Biochemist: How does a nanobody grip a surface where water-loving carboxylates lie beside small hydrophobic side chains, mostly on loops? That is the problem posed by this ferredoxin from the Bacteroidota/Chlorobiota group.

The target sequence is: MAYIVAEPCVGCTFTDCVEVCPVDCFYVGPNFIVIHPDECIDCNACVPVCPVEAIYPEDELPEKWAHYAEWNAYLAPRWQALGHNLIEKRPESPPATDLSCAERPRSETDILTWEDDVQDEPGT

The starting nanobody is: QLQLVESGGGLVQAGGSMRLSCAASGSIIDYAMGWHRQAPGKQRELVAAISDSTTVYDDSVKGRFTISRDNTKNTVYLQMNSLKVEDTAVYYCARHEKHEGGWDYWGQGTQVTVSS

In silico complex, binder last:
């Protein structure tokens, strides 16, 4: 079973989840964070600490966000290869009490990637 | 080849205590280690895991089980208190290797049976 970072994280990236991961399986992009599905140990520790409730076990992932399972699996090894393993909360991330990032229009949920390129979207 | 050998299992009455040990044939310092269990007819599930300073537990064992490790002995422990019949399972020790995509070595398992 995998744990999936879904749409509520896009543009927020609170990174509180990273501090509780015993295996450091989070990888960060410019406006999103993903869980490496093979490195995750299914401990659930990250779910309750996310201020926007963006993290789901695969079997509880809402149908509308099913495609985020493929995004996490696709992006994690790429961001790992680029050295973007995040092991502690970023100082530039908002405090957990500031949810203004979540008030964005749904149309503004595109996941950004790093400039060194090649964005082959999963399922395309 | 890393080998992991579990010991300490057996029969215990409900409410009792038991300590499992997992001896590794090589260093475990740079790895997360975990205890999993598999009850008859069920899928194997994570019980507890430990890294440098972080421990995590399945909700069903929180407050009753404690994972620990001794890196100088390459050994991981699971102290199990207030045992319940539903804790009956084969308990497996495993190593987590981040660059090999997760749990890459498993022990043979040790049976824990909790009688009522």
């Amino acid at each position: 079973m995998a744990y999936i970072v879904a749409e509520p994280c896009v543009g927020c990236t609170f990174t509180d989840c990273v501090e509780v991961c015993p295996v450091d399986c989070f990888y960060v992009g410019p406006n999103f964070i993903v869980i490496h599905p093979d490195e995750c140990i299914d401990c659930n520790a990250c779910v309750p600490v996310c201020p926007v409730e963006a993290i789901y076990p695969e079997d509880e992932l809402p149908e509308k966000w099913a495609h985020y399972a493929e995004w996490n699996a696709y992006l994690a090894p790429r961001w790992q290869a680029l050295g973007h393993n995040l092991i502690e909360k970023r100082p530039e991330s908002p405090p957990a009490t500031d949810l203004s990032c979540a008030e964005r229009p749904r149309s503004e949920t595109d996941i950004l990637t790093w400039e060194d390129d090649v964005q082959d979207e999963p399922g395309t | 080849q890393l080998q992991l050998v579990e010991s300490g299992g057996g029969l215990v009455q409900a409410g009792g205590s038991m300590r499992l040990s997992c001896a590794a044939s090589g260093s475990i310092i740079d790895y997360a280690m975990g205890w999993h269990r598999q009850a008859p007819g069920k899928q194997r599930e994570l019980v507890a895991a430990i890294s440098d300073s972080t421990t995590v537990y399945d909700d069903s064992v929180k407050g009753r089980f404690t994972i620990s490790r001794d890196n100088t002995k390459n050994t991981v422990y699971l102290q199990m208190n207030s045992l319940k019949v539903e804790d009956t399972a084969v308990y497996y020790c495993a190593r987590h290797e981040k660059h090999e995509g997760g749990w890459d070595y498993w022990g043979q398992g040790t049976q824990v049976t909790v009688s009522s």

Structural biologist: All structures and binding outcomes here are computed, not measured. Numbering runs sequentially along each chain, without an antibody scheme. At the start, the binder's CDR2 residues S51, T54 and V56 gather around target P22. Its framework L46 and CDR3 residues H96 and W103 meet target I41, while its K98 pairs with target E39.

Biochemist: Taking the start as the running best, does K98→Y/W103→Y make a better binder?

Structural biologist: No, it is predicted to be much poorer. The lysine's salt bridge to target E39 comes with hydrogen bonds to Y27, N85 and the D24 backbone, and the tryptophan rests on target I41. This candidate cannot be placed reliably. Losing the charge may matter, but the two changes cannot be separated.

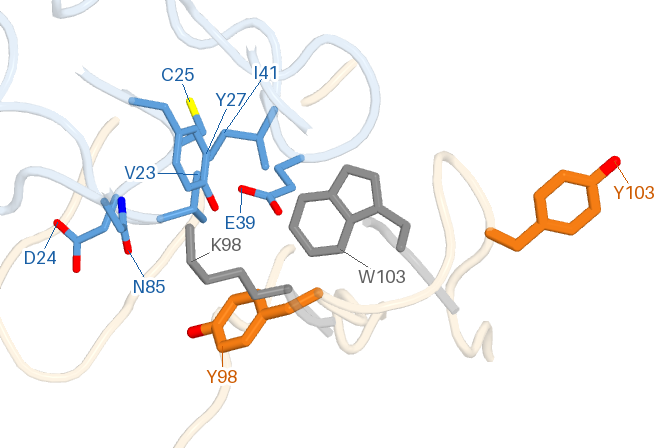
K98→Y/W103→Y is overlaid on the earlier pose near target D24, E39 and I41, with old side chains gray, new ones orange and target residues blue. The close-ups each come from a single predicted structure, whose polar contacts are dashed; the text goes by what most predictions agree on, which may be fewer bonds.

Biochemist: Would G101→R, in CDR3, help or hurt?

Structural biologist: It is predicted to help, and becomes the running best. Glycine only grazes target D38 and E39, whereas arginine lies against D38 and forms a salt bridge, the likely source of the gain. Other contacts shift too: binder T54 picks up target V20, while binder L46 leaves target I41.

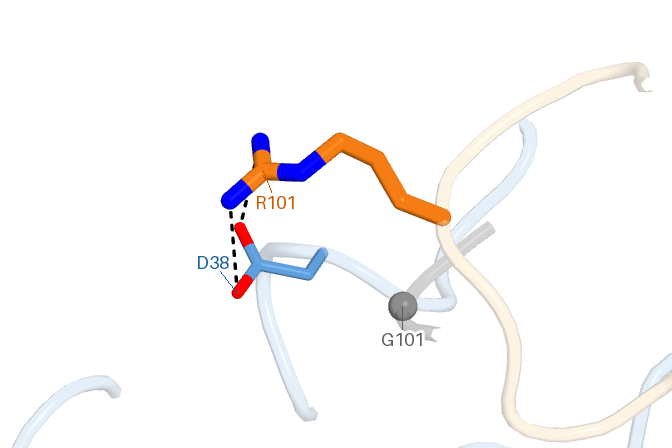
G101→R is shown with target D38.

Biochemist: How does A32→V/S51→K affect the bound state?

Structural biologist: The modelled bound state is greatly destabilised. In CDR1, valine turns a glancing contact with target V23 into real packing. In CDR2, lysine gives up serine's hydrogen bond to the target P22 backbone and most of its contact with that residue. I suspect the lysine, though this pair alone cannot establish that.

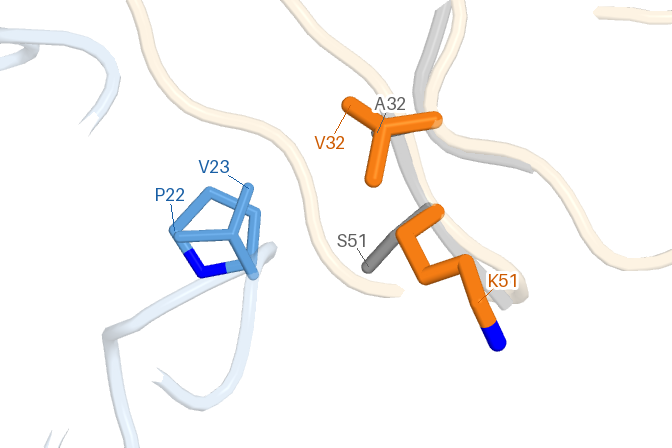
A32→V/S51→K is shown with target P22 and V23.

Biochemist: What is the expected affinity change for S51→E?

Structural biologist: A large predicted decrease. Serine fits against target P22, but with glutamate no dependable arrangement emerges. A longer, negatively charged side chain may be both crowded there and repelled by the acidic surface.

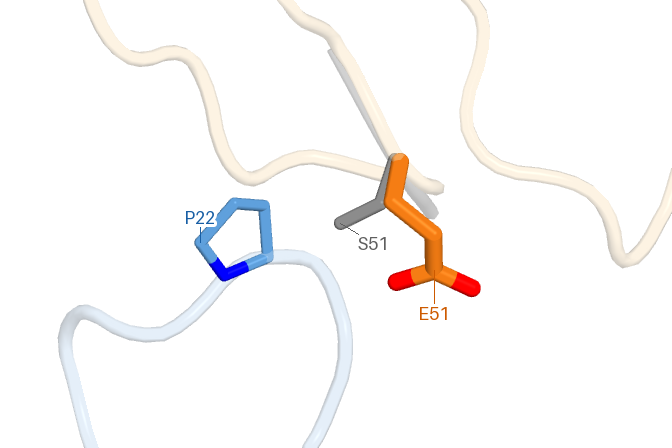
S51→E is shown with target P22.

Biochemist: True or false: S51→I/T54→R changes binding very little.

Structural biologist: False; predicted binding deteriorates. Isoleucine still touches target P22 but has no hydroxyl for the hydrogen bond. Arginine trades threonine's packing against target V20 and P22 for a salt bridge to D24 and hydrogen bonds to the E19 and C21 backbones. Binder V56 also loses target A45. The new polar contacts apparently do not cover the losses.

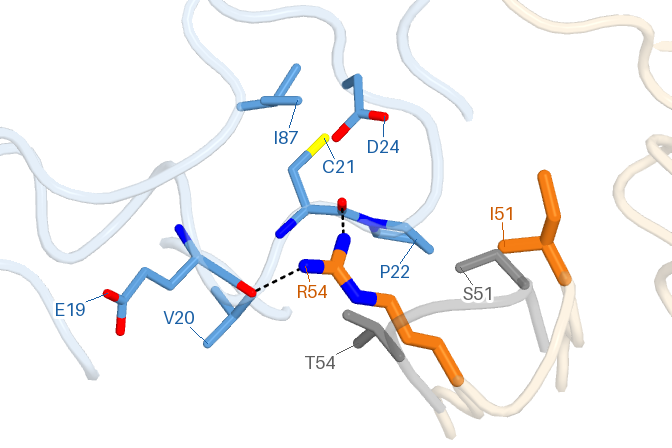
S51→I/T54→R is shown with target E19, V20, C21, P22 and D24.

Biochemist: Is the K98→E candidate a better binder than the running best?

Structural biologist: No, it is computed to be far poorer. In the running best, this lysine lies along target V23 and D24, and its salt bridge is now with D24. The glutamate version has no trustworthy placement, plausibly because reversing the charge sets one carboxylate against another.

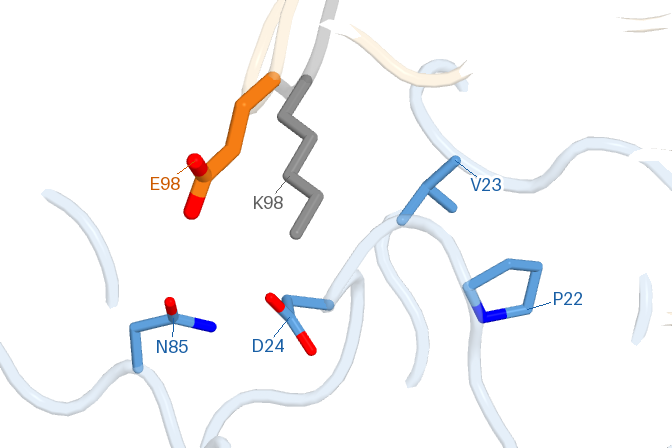
K98→E is shown with target P22, V23, D24 and N85.

Biochemist: Would S51→A help or hurt the interaction?

Structural biologist: Neither, really, by prediction, so the running best keeps serine. Alanine preserves the packing against target P22, although the hydrogen bond goes, as does binder T54's contact with target V20. That suggests small size matters more here than the hydroxyl.

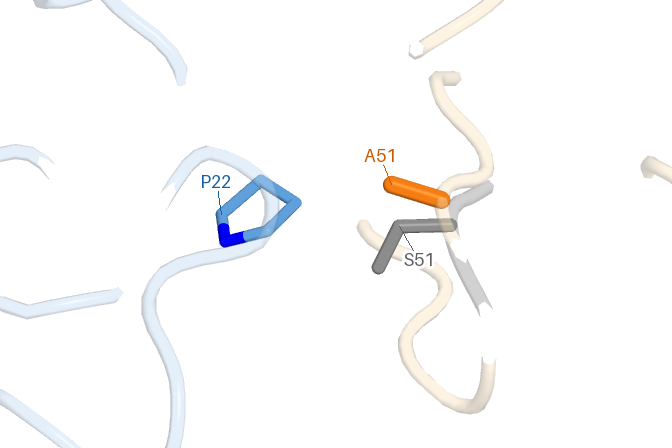
S51→A is shown with target P22.

Biochemist: What does A32→V alone do to the bound state?

Structural biologist: It strongly stabilises the modelled complex and joins G101→R in the running best. Alanine scarcely reaches target P22 and V23, while valine's two extra methyl groups let it settle against V23. Burying that hydrophobic surface seems to outweigh a lost hydrogen bond between binder H99 and target N85. This also points to S51→K as the liability in the earlier pair.

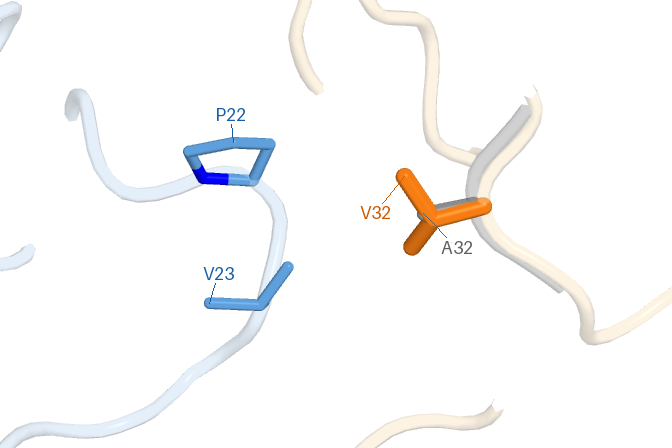
A32→V is shown with target P22 and V23.

Biochemist: What affinity change is expected from H99→R, in CDR3?

Structural biologist: A predicted decrease. Histidine nestles against target D24 and E39 and hydrogen-bonds to Y27 and E39. Arginine makes a salt bridge to target E39 and hydrogen bonds to N85 and the V23 and D24 backbones, but the Y27 bond goes, and binder K98 stops packing against target D24. Perhaps the compact ring fits better beside that lysine, so extra positive charge is no guarantee.

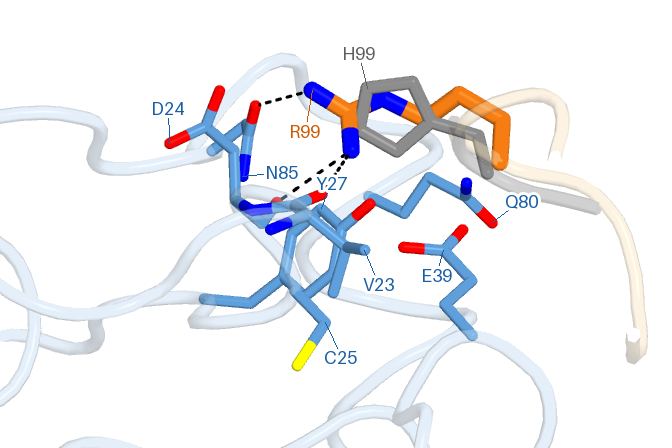
H99→R is shown with target V23, D24, Y27, E39 and N85.

Biochemist: True or false: V56→A/R101→Q makes little difference to binding.

Structural biologist: False; computed binding deteriorates sharply. Valine spans target P22, C43 and A45, and alanine reaches only the first two. Glutamine stays against target D38 but cannot keep arginine's salt bridge. Either loss, or both, could be responsible.

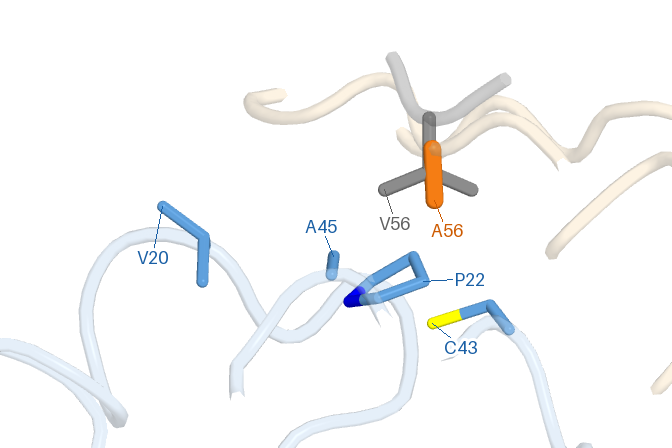
V56→A is shown with target V20, P22, C43 and A45.

Biochemist: Does S51→M give a better binder?

Structural biologist: No, a much poorer one is predicted. In this running best, serine simply rests against target P22, and methionine does too, so the contacts do not explain the drop. Limited room is a possibility.

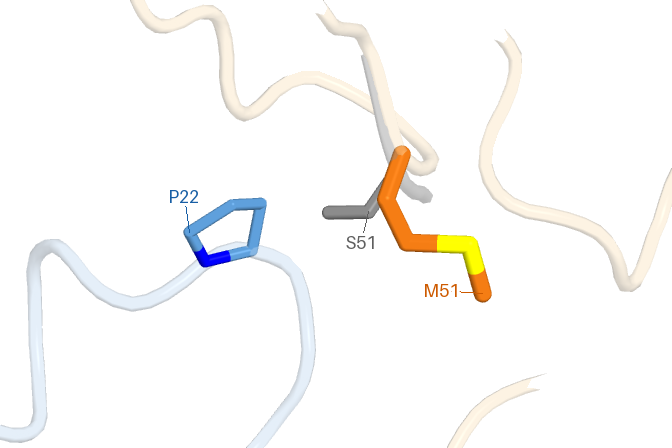
S51→M is shown with target P22.

Biochemist: Would T54→A/H99→G help or hurt?

Structural biologist: It is expected to hurt badly. Alanine retains threonine's contacts with target V20 and P22, and binder S51 regains its hydrogen bond to the P22 backbone. Glycine, however, loses histidine's packing and hydrogen bonds, merely brushing target E39 and Q80. The missing ring is the likelier cause, though two changes are in play.

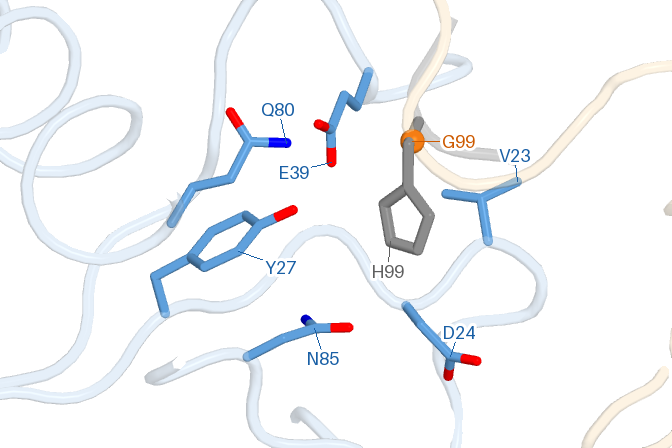
H99→G is shown with target D24, Y27, E39 and Q80.

Biochemist: How would you characterise the impact of S51→F on the bound state?

Structural biologist: It is heavily destabilised in the prediction. Serine sits against target P22, yet the much larger phenylalanine hardly meets it. Aromatic rings often stack well on proline, but this position probably lacks the space.

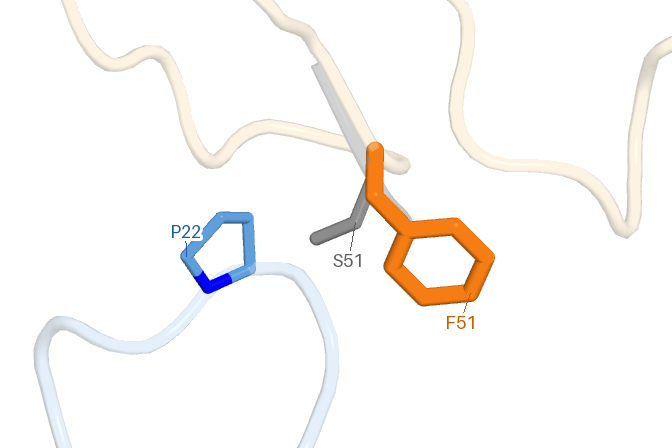
S51→F is shown with target P22.

Biochemist: What should happen to affinity with V56→G/E100→R?

Structural biologist: A large decrease is predicted, with no reliable bound arrangement. Glycine removes the side chain that covers target P22, C43 and A45, whereas the original CDR3 glutamate only skirts target D38 and E39. Both candidates that trim V56 fare badly, which suggests its packing matters, but each carries a second change.

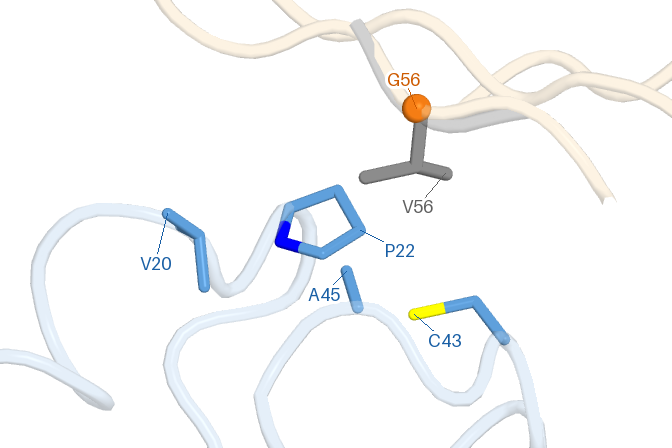
V56→G is overlaid on the earlier pose near target V20, P22, C43 and A45.

Biochemist: True or false: H99→G by itself changes binding very little.

Structural biologist: False; modelled binding deteriorates greatly. Histidine's contacts with target D24, Y27 and E39 shrink to a faint touch on E39, and glycine may also loosen the loop. This change is enough for a large loss without T54→A, whose own effect remains unknown.

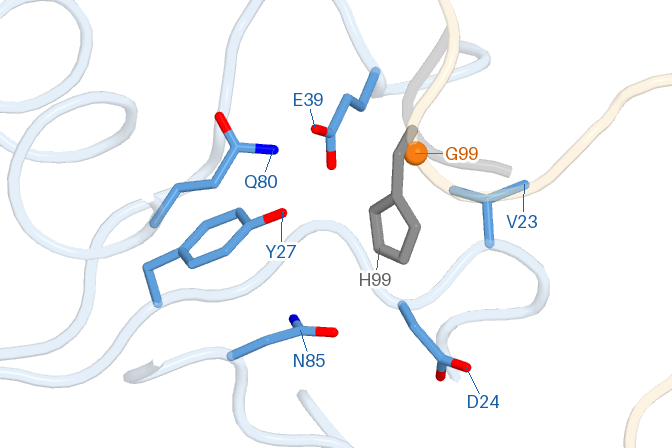
H99→G is shown with target V23, D24, Y27 and E39.

Biochemist: Is S53→K/E100→R a better binder than the running best?

Structural biologist: Yes, it is predicted to be better, and both changes are carried forward. In CDR2, serine has no consistent partner, but lysine forms a salt bridge with target D24, lies against E19 and hydrogen-bonds to the backbones of V18, C21 and I87. Backbone carbonyls and a carboxylate suit its ammonium group well. Binder S51 also recovers its hydrogen bond to target P22.

The arginine, like the glutamate before it, stays at the fringe of target D38 and E39. The contacts point toward the lysine, but reversing a negative charge near those acids could contribute too.

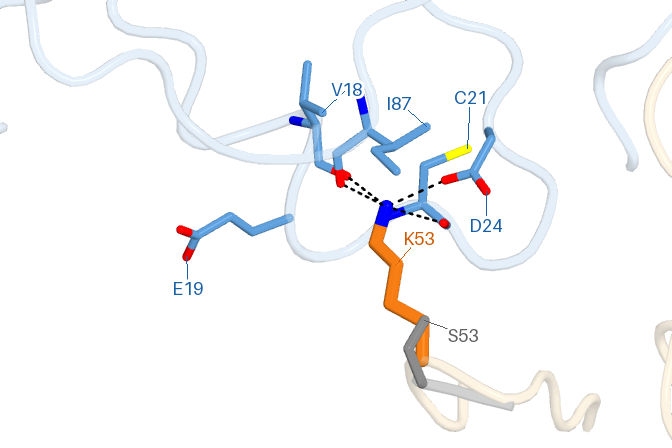
S53→K is shown with target V18, E19, C21, D24 and I87.

Biochemist: Does S51→N help or hurt?

Structural biologist: It hurts predicted binding. Asparagine keeps both the packing and the backbone hydrogen bond at target P22, but nearby binder K53 loses its contacts with target V18, E19 and C21. Even modest extra bulk seems to disturb the neighbouring part of the loop.

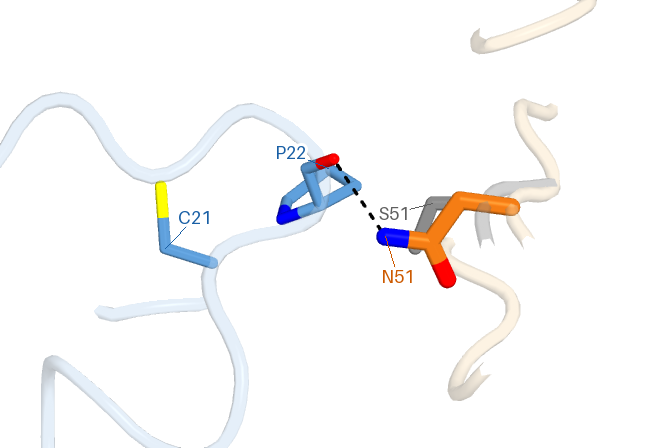
S51→N is shown with target C21 and P22.

Biochemist: And how does K53→Y affect the bound state?

Structural biologist: The computed bound state is destabilised. Tyrosine hydrogen-bonds to target D24 and the C21 backbone, but lacks lysine's salt bridge and its contacts with target V18, E19 and I87. Binder S51 also loses its hydrogen bond to target P22. A neutral hydroxyl probably cannot satisfy this cluster of oxygens as an ammonium group does.

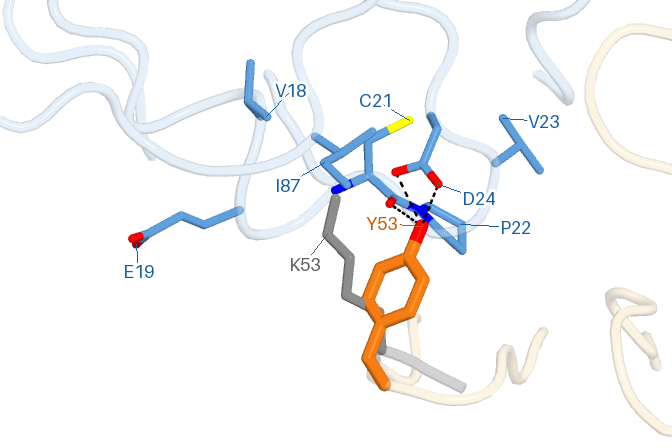
K53→Y is shown with target V18, E19, C21, D24 and I87.

Biochemist: Which candidate ranks highest overall?

Structural biologist: The one carrying A32→V/S53→K/E100→R/G101→R. It is predicted to bind far better than the start, and its interface is modelled with confidence.

Its sequence is: QLQLVESGGGLVQAGGSMRLSCAASGSIIDYVMGWHRQAPGKQRELVAAISDKTTVYDDSVKGRFTISRDNTKNTVYLQMNSLKVEDTAVYYCARHEKHRRGWDYWGQGTQVTVSS

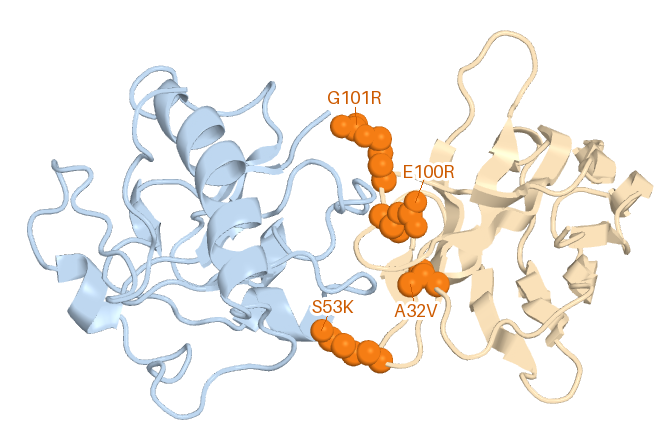
The whole final complex is shown with the target pale blue, the binder pale orange and the side chains that differ from the start as orange spheres.

Biochemist: So what does this target want from a binder?

Structural biologist: The predictions favor snug hydrophobic packing with well-placed positive charges around it. Binder V32 covers target V23, and binder V56 spans target P22, C43 and A45. The binder's L46, H96 and W103 add packing across target V23, I41 and C43, though none is varied alone. Among the charges, binder K53 and K98 pair with target D24, and binder R101 with target D38. Binder position 99 does best with histidine, bonded to target Y27 and E39, and position 51 with something as small as serine or alanine beside target P22.

On the binder, the predictions argue against larger side chains at 51, an acid at 98, tyrosine at 53, glycine or arginine at 99 and, less certainly, trimming V56. Even on this acidic surface, they favor added positive charge only where it fits with the neighbouring contacts.